Interviewer: The target is nitrogen regulatory protein, with this sequence: MTLETILPPERALFGVPGGSKKRVLEFFSTFIAQNTPSLDSQEVFARLIGRERLGSTGIGNGVAIPHARSPHCHSPVAAFLQLAEPIDFDAIDGEPVDLVFVLLVPEEADDTHLALLSQVASIMNDVDTRVALRKSNSQRELHERLIEAIRRQTPTPL

The starting binder is a nanobody: QWQLVESGGGLVQAGGSLRLSCTASGFTFSINNMGWYRQTAGNEREWVAFITFNGNPAYADSVKGRFTISRDNAKNTVYLQMNSLKPEDTAVYYCATAGGGYGGRLSWGQGTPVTVSS

Here is the predicted structure of the unmutated complex.
Amino acid sequence: MTLETILPPERALFGVPGGSKKRVLEFFSTFIAQNTPSLDSQEVFARLIGRERLGSTGIGNGVAIPHARSPHCHSPVAAFLQLAEPIDFDAIDGEPVDLVFVLLVPEEADDTHLALLSQVASIMNDVDTRVALRKSNSQRELHERLIEAIRRQTPTPL
Amino acid sequence: QWQLVESGGGLVQAGGSLRLSCTASGFTFSINNMGWYRQTAGNEREWVAFITFNGNPAYADSVKGRFTISRDNAKNTVYLQMNSLKPEDTAVYYCATAGGGYGGRLSWGQGTPVTVSS
């Protein structure tokens, strides 16, 4: 399982409503539940907020990587949210967040969860990737630039 | 150049329905995600509904089950069907989109007022 396979174009969202950490996580939870019948928006939101209470997932440079386990999640789900307005996310560098990479995994996942989170962090730590994402002007461009960044981090089979 | 024009607002009794429209020009509507927001006097604009360019919707909890967002790419129009209206839905309603060389920053329409009488 690769990050590219769990991040389809319809989950790279452009111009997403901001406002606050809570509202962004509510937006994602509503969106993913309406588009993935096994998921419940209240459950997803509770899991993401519960994880945030253990410590902010704002990793700096305007990036957050909210993530959680969910009992109704049957395979990993990734989404990328480019926020229409930067928000306070309690990030470690005190800067507002406009790039949000969300990851949901099954309750029983362990090694796959760690590998996916590591890939997300690596991709989002690259300054050229963040610049390219911020220059996007459509959801199609946003997804294309995300896929390019993922492929640069993934070795090509010989 | 880049214009969003809302219409369909008005006065309606509680329990009634309205359909808002937002017509876009000056940009490529079929590749843009669209949103509806609303604002009461003295408050910040709040998000109401969002629809992706390929038709996937999301709703704020306060309107879920009562409001439906849809789009018609041939007419460059996004709609908000508002049913079971409550006095709390009284606001100026705006459509919005991002893009046009400004990254994720929103462009707004002029707004259409909605008043729901008790």
């Amino acid at each position: 399982m690769t990050l590219e396979t769990i991040l389809p174009p319809e989950r790279a969202l452009f111009g997403v409503p901001g406002g606050s950490k809570k509202r962004v996580l509510e937006f994602f939870s509503t969106f993913i539940a309406q588009n993935t019948p096994s998921l419940d928006s209240q459950e997803v939101f509770a899991r993401l907020i519960g994880r945030e209470r253990l410590g902010s997932t704002g990793i700096g440079n305007g990036v957050a990587i909210p993530h959680a386990r969910s009992p109704h999640c049957h395979s990993p789900v990734a989404a990328f949210l480019q926020l229409a307005e930067p928000i306070d996310f309690d990030a470690i560098d005190g800067e507002p967040v406009d790039l949000v990479f969300v990851l949901l995994v099954p309750e029983e996942a362990d090694d796959t969860h760690l590998a996916l989170l590591s890939q997300v962090a690596s991709i989002m730590n690259d300054v050229d990737t963040r610049v390219a994402l911020r220059k996007s002007n459509s959801q199609r461009e946003l997804h294309e630039r995300l896929i390019e960044a993922i492929r640069r981090q993934t070795p090509t089979p010989l | 150049q880049w214009q969003l024009v809302e219409s369909g607002g008005g006065l309606v009794q509680a329990g009634g329905s309205l359909r808002l429209s937002c017509t876009a020009s000056g940009f490529t509507f079929s590749i843009n995600n669209m949103g509806w927001y609303r604002q009461t006097a003295g408050n910040e604009r709040e998000w109401v509904a969002f629809i992706t360019f390929n038709g996937n919707p999301a709703y704020a909890d306060s309107v879920k089950g009562r409001f439906t967002i849809s789009r018609d790419n041939a007419k460059n129009t996004v709609y908000l069907q508002m049913n079971s209206l409550k006095p709390e839905d009284t606001a100026v309603y705006y459509c919005a989109t991002a893009g046009g060389g400004y990254g994720g920053r929103l462009s707004w329409g002029q707004g259409t007022p909605v008043t729901v009488s008790s």

Where does it sit?

Designer: It covers the target's strand and loop from Leu13 to Pro17, a helix carrying Phe27, Thr30, Phe31 and Gln34, a patch around Ala84, and the stretch from Arg134 to Arg140. Numbering runs sequentially along each chain, without an antibody scheme. All structures and outcomes here are computed predictions, with no binding measurements behind them.

Interviewer: What happens with T52W, in the binder's CDR2 loop?

Designer: Thr52 rests against the target's Phe31. The mutant is predicted to bind far worse than the start. It has no reliable placement on the target, so there are no new contacts to read. Tryptophan is probably too large for the space threonine occupies.

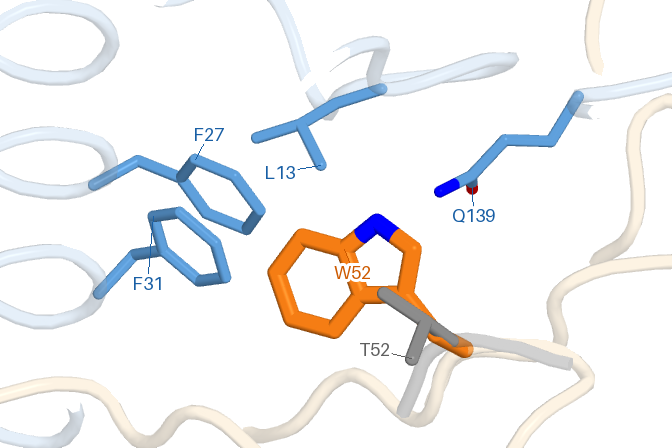
T52W beside target Leu13, Phe27, Phe31 and Gln139, with the old side chain gray, the new one orange and target residues blue. Here and below, any dashes link polar atoms that lie close in one sampled model; the text follows the consensus of the predictions, so the two can differ.

Interviewer: And G99A, in CDR3?

Designer: Gly99 grazes the target's Phe14 and Asn137. The swap is predicted to be neutral. Alanine keeps only the faint contact with Asn137, so its methyl group seems to be tolerated without adding anything. The start remains the best design so far.

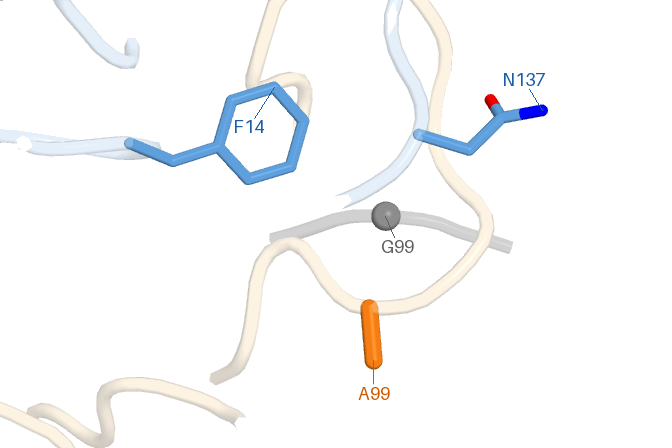
G99A with target Phe14 and Asn137.

Interviewer: What about G101Y, in the same loop?

Designer: Gly101 lies lightly against the target's Asn137 and hydrogen-bonds to it through the backbone. This mutant ranks far lower, with no dependable binding position. The loop may need glycine's small size or its freedom to adopt unusual backbone angles.

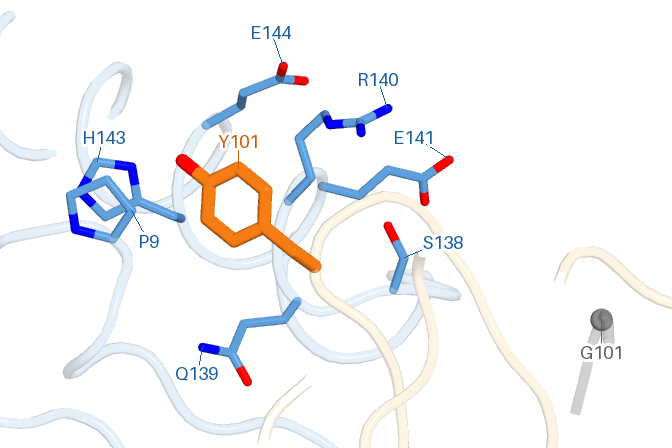
G101Y laid onto the earlier design's pose, with target residues including Pro9, Gln139 and Arg140.

Interviewer: How does F50I fare?

Designer: Phe50, in CDR2, sits against the target's Pro17 and Phe27. Predicted affinity is far lower with isoleucine, and the arrangement of the complex becomes uncertain. Both side chains are hydrophobic, but a flat ring can stack against proline and phenylalanine in a way that a shorter, branched chain probably cannot.

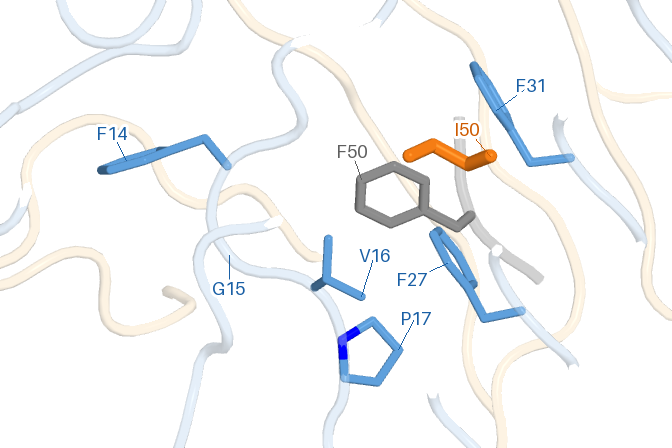
F50I with target Phe14 to Pro17, Phe27 and Phe31.

Interviewer: What does A58V do?

Designer: Ala58, also in CDR2, touches the target's Phe31. The mutant is predicted to bind far better and becomes the best design so far. Valine reaches the target's Phe27 and Thr30 as well as Phe31, and the backbone of binder Pro57 gains a hydrogen bond to target Gln34. The two extra methyl groups likely fill a hydrophobic gap against the helix.

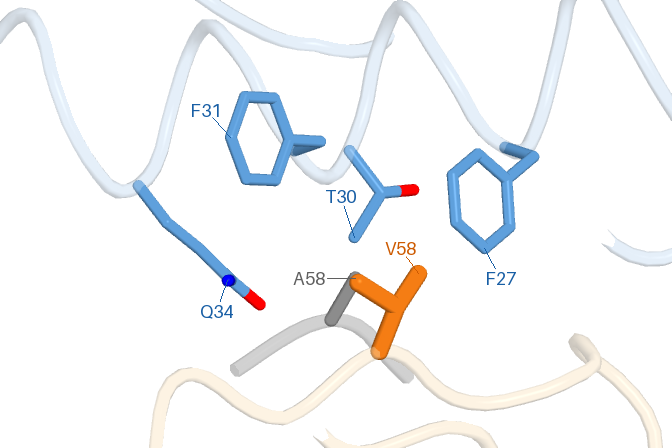
A58V with target Phe27, Thr30, Phe31 and Gln34.

Interviewer: With Val58 in place, what about I31E and G99A together?

Designer: Ile31, in CDR1, has no consistent partner, while Gly99 brushes the target's Phe14 and Asn137. The pair is predicted to boost binding, and both swaps carry forward. Glu31 forms a salt bridge with target Arg140, and Ala99 just grazes Asn137.

CDR3 also changes its contacts. Binder Gly100 and Gly103 make backbone-to-backbone hydrogen bonds with target Asn137 and Arg134 respectively, and binder Tyr102 meets target Lys135. The earlier bonds from binder Gly101 and Gly103 to Asn137 disappear. Since G99A alone is predicted to be neutral, the salt bridge is a plausible cause, but no mutant isolates I31E.

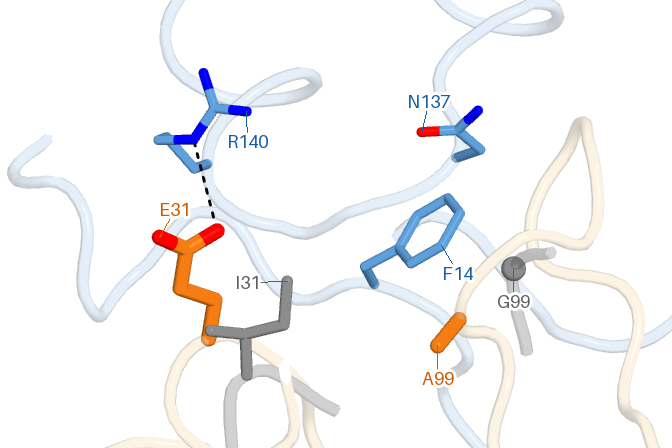
I31E and G99A with target Phe14, Asn137 and Arg140.

Interviewer: And V58A combined with G103W?

Designer: Val58 contacts the target's Phe27, Thr30 and Phe31, while the Gly103 backbone bonds to those of target Arg134 and Ser136. The mutant ranks far lower and cannot be placed with confidence. Removing valine presumably gives up its helix packing, and tryptophan may crowd CDR3, but their shares cannot be separated.

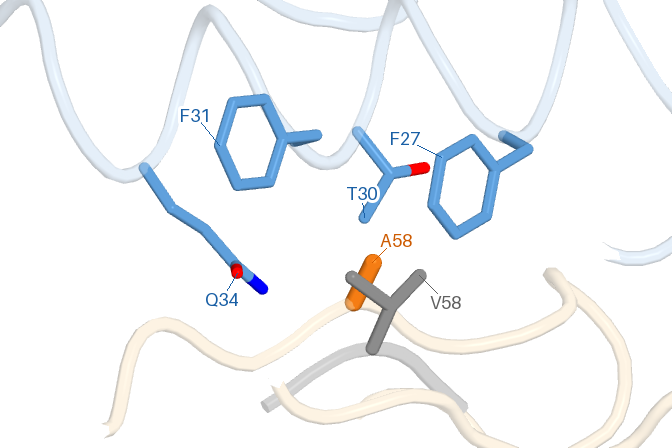
V58A with target Phe27, Thr30, Phe31 and Gln34.

Interviewer: What about L106R?

Designer: Leu106, near the end of CDR3, leans on the target's Ala84. The swap is predicted to be strongly deleterious, and no trustworthy complex emerges. Alanine offers a small nonpolar surface, which probably suits leucine much better than a long, charged side chain.

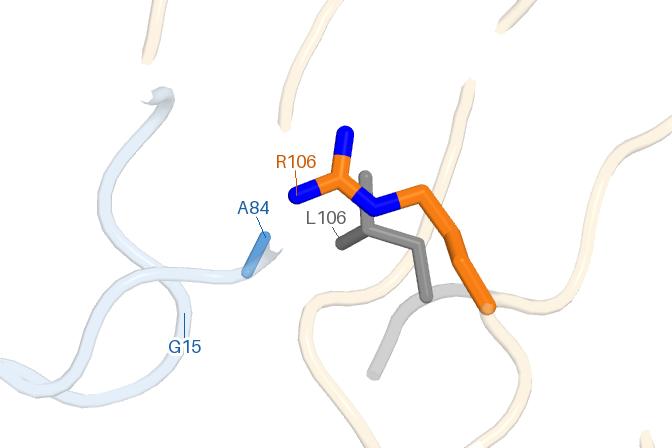
L106R with target Gly15 and Ala84.

Interviewer: How do F53L and L106D do together?

Designer: Phe53, in CDR2, lies against the target's Glu10 and Gln139, and Leu106 against its Ala84. This mutant is predicted to bind far worse, without a settled position on the target. That fits the idea that charge is unwelcome at binder position 106, although F53L could also contribute.

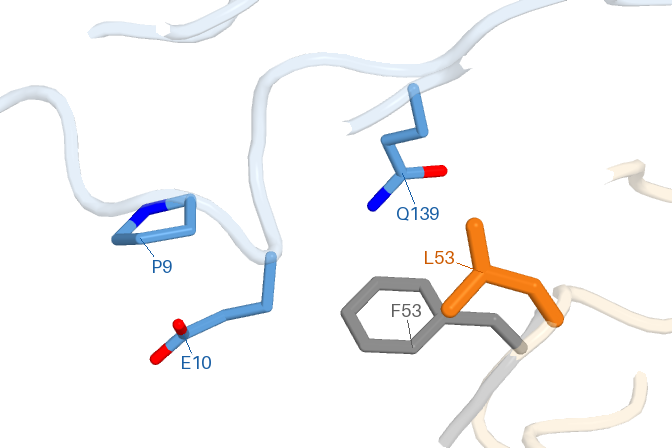
F53L with target Pro9, Glu10 and Gln139.

Interviewer: And G103N with G104D?

Designer: Gly103 has its backbone bonds to target Arg134 and Ser136. Gly104 skims several target residues, including Phe14, Gln82 and Ala84. Predicted affinity is lower for the pair. Asn103 holds no steady contact, Asp104 only brushes Ala84, and binder Gly100 loses its bond to target Asn137. Binder Phe50 picks up target Gly15 and Val16, evidently without making up the loss. One or both new side chains may keep CDR3 from lying close.

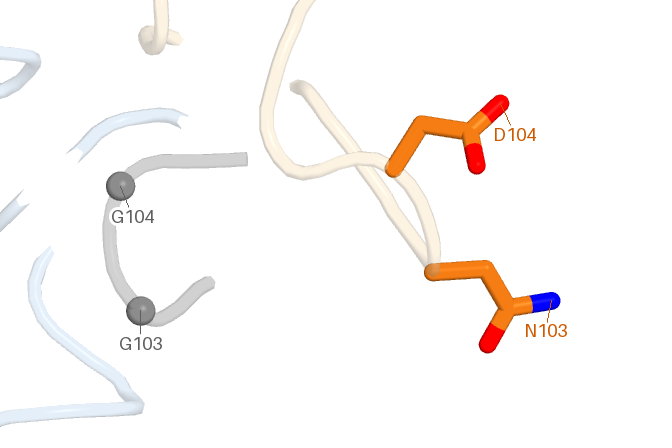
G103N and G104D, with the old binder laid onto the new pose and no target residue near enough to draw.

Interviewer: What does A98S change?

Designer: Ala98, in CDR3, sits on the target's Phe14. The mutant ranks about the same, so alanine stays. Serine preserves that contact, and the binder's framework residue Trp47 gains one with target Arg23. Either small side chain appears to fit.

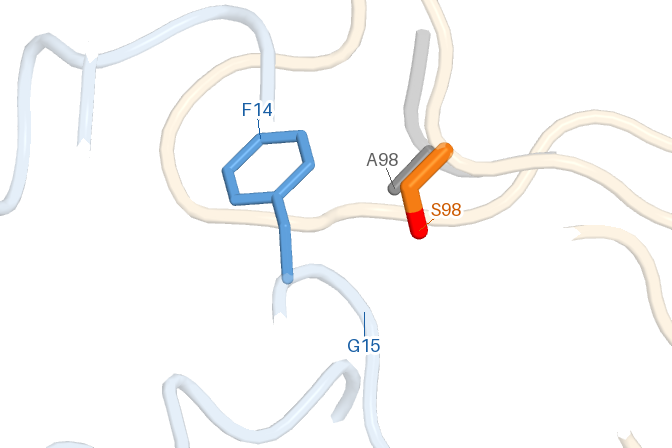
A98S with target Phe14 and Gly15.

Interviewer: What about N33V, in CDR1?

Designer: Asn33 hydrogen-bonds to the backbone of target Phe14 and to target Gln139. The swap is predicted to diminish binding sharply. Valine still touches Gln139, but its side chain can make neither bond. The asparagine amide probably matters because it links two separate parts of the site.

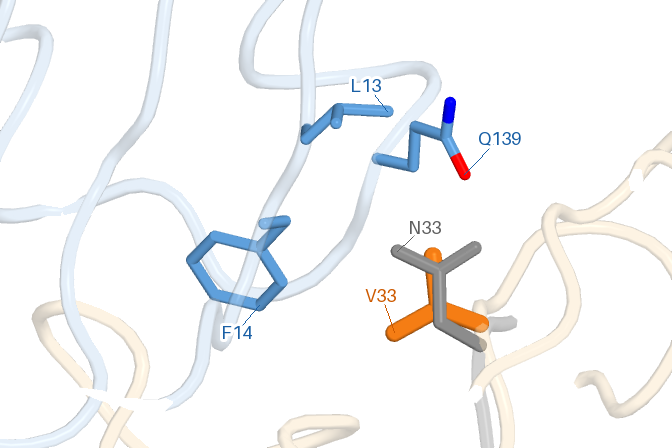
N33V with target Leu13, Phe14 and Gln139.

Interviewer: How does F53R fare?

Designer: Phe53 contacts the target's Glu10 and Gln139. This mutant ranks higher, so Arg53 joins Glu31, Val58 and Ala99 in the best design so far. Arginine packs against Gln139 alone, so the contacts do not explain the gain. A positive, flexible side chain may suit the polar surface near Glu10, though no salt bridge appears.

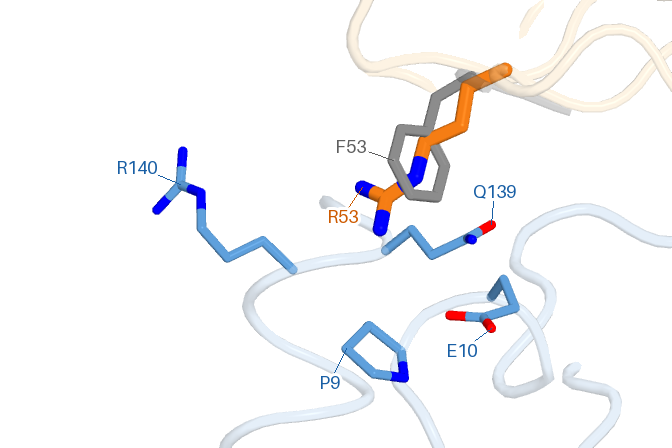
F53R with target Pro9, Glu10, Gln139 and Arg140.

Interviewer: And N54H together with A99S?

Designer: Asn54, in CDR2, only just reaches target Glu10, as Ala99 does target Asn137. The pair is predicted to bind far worse. His54 packs against Glu10, and Ser99 grazes target Phe14 and Asn137. Elsewhere, binder Thr52 loses target Phe31, and binder Gly100 and Gly103 lose their backbone bonds to target Asn137 and Ser136. Those losses likely outweigh the added contact, but either swap could be responsible.

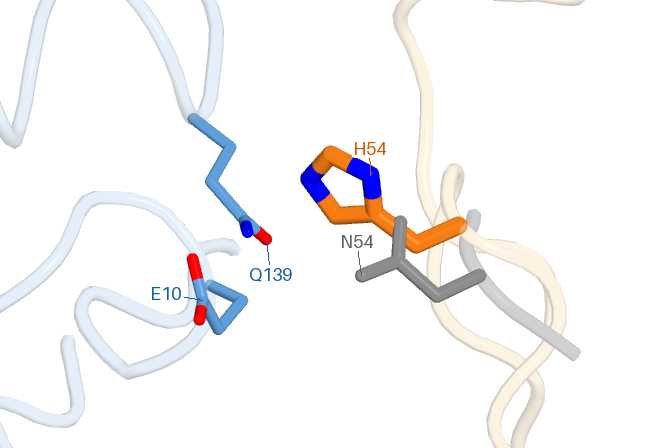
N54H with target Glu10 and Gln139.

Interviewer: What happens with G104W?

Designer: Gly104 makes glancing contact with the target's Phe14, Gly15, Gln82, Ala84 and Ser136. The mutant ranks far lower. Tryptophan lies against target Ala84, Glu85, Pro86 and Asp98, and binder Phe50 adds target Gly15 and Val16. However, binder Gly100 and Gly103 again lose their bonds to target Asn137 and Ser136. The large ring seems to find room at the cost of displacing the loop.

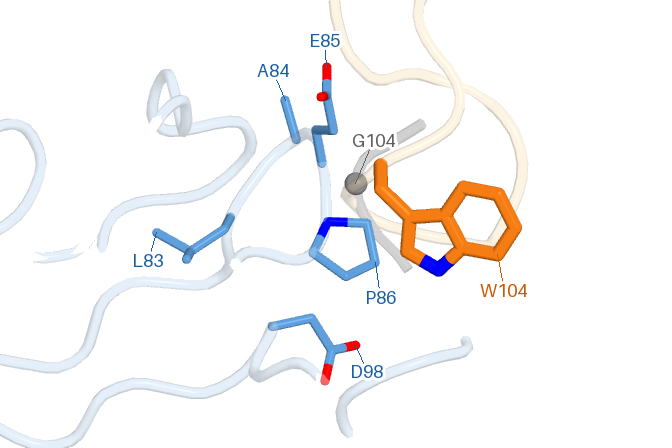
G104W, with the old binder laid onto the new pose, beside target Leu83 to Pro86 and Asp98.

Interviewer: And P57D?

Designer: Pro57, in CDR2, bonds to the target's Gln34 through its backbone. Predicted affinity is essentially unchanged, and proline stays. Aspartate keeps that bond and adds another to Gln34, as does binder Asn56, while binder Phe50 gains target Gly15 and Val16. The new hydrogen bonds may simply replace ones made with water.

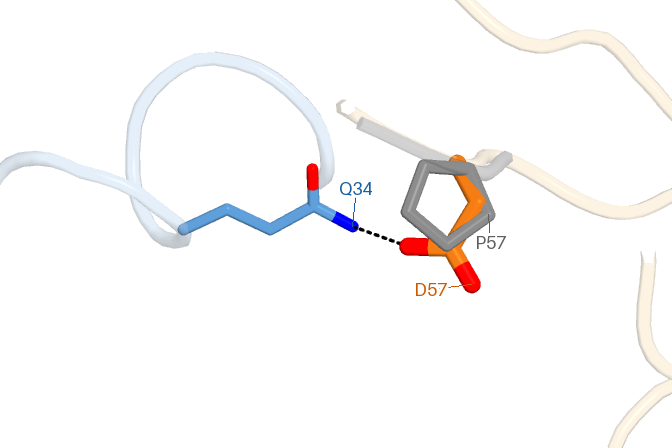
P57D with target Gln34.

Interviewer: Which design ranks highest overall?

Designer: The one carrying I31E, F53R, A58V and G99A. It is predicted to bind far better than the start, and its interface is modelled with confidence. Its sequence is: QWQLVESGGGLVQAGGSLRLSCTASGFTFSENNMGWYRQTAGNEREWVAFITRNGNPVYADSVKGRFTISRDNAKNTVYLQMNSLKPEDTAVYYCATAAGGYGGRLSWGQGTPVTVSS

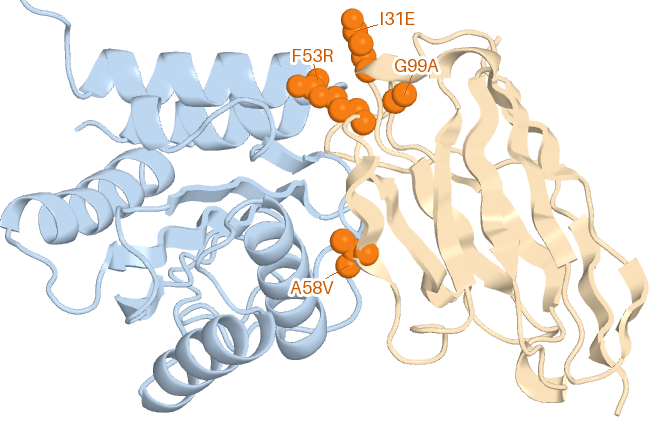
The whole final complex, with the target pale blue, the binder pale orange and side chains that differ from the start as orange spheres.

Interviewer: So what does this target want from a binder?

Designer: The predictions favor closely fitted hydrophobic packing on the target's Pro17, Phe27 and Phe31. On the binder, that means an aromatic ring at 50, a compact residue such as threonine at 52, and valine at 58, which gives the clearest single gain. Binder Trp47 adds to that patch. A small residue at 98 suits target Phe14, and leucine at 106 suits target Ala84.

On the polar side, they favor binder Asn33 for its two hydrogen bonds, arginine over phenylalanine at 53, and probably glutamate at 31, facing target Arg140. CDR3 meets the target's Arg134 to Asn137 largely through its backbone, so its glycines at 100, 101, 103 and 104 look worth keeping.

They argue against bulk at binder positions 52, 101 and 104, charge at 106, and losing the ring at 50 or the amide at 33. They also disfavor added contacts that come at the expense of the CDR3 backbone bonds.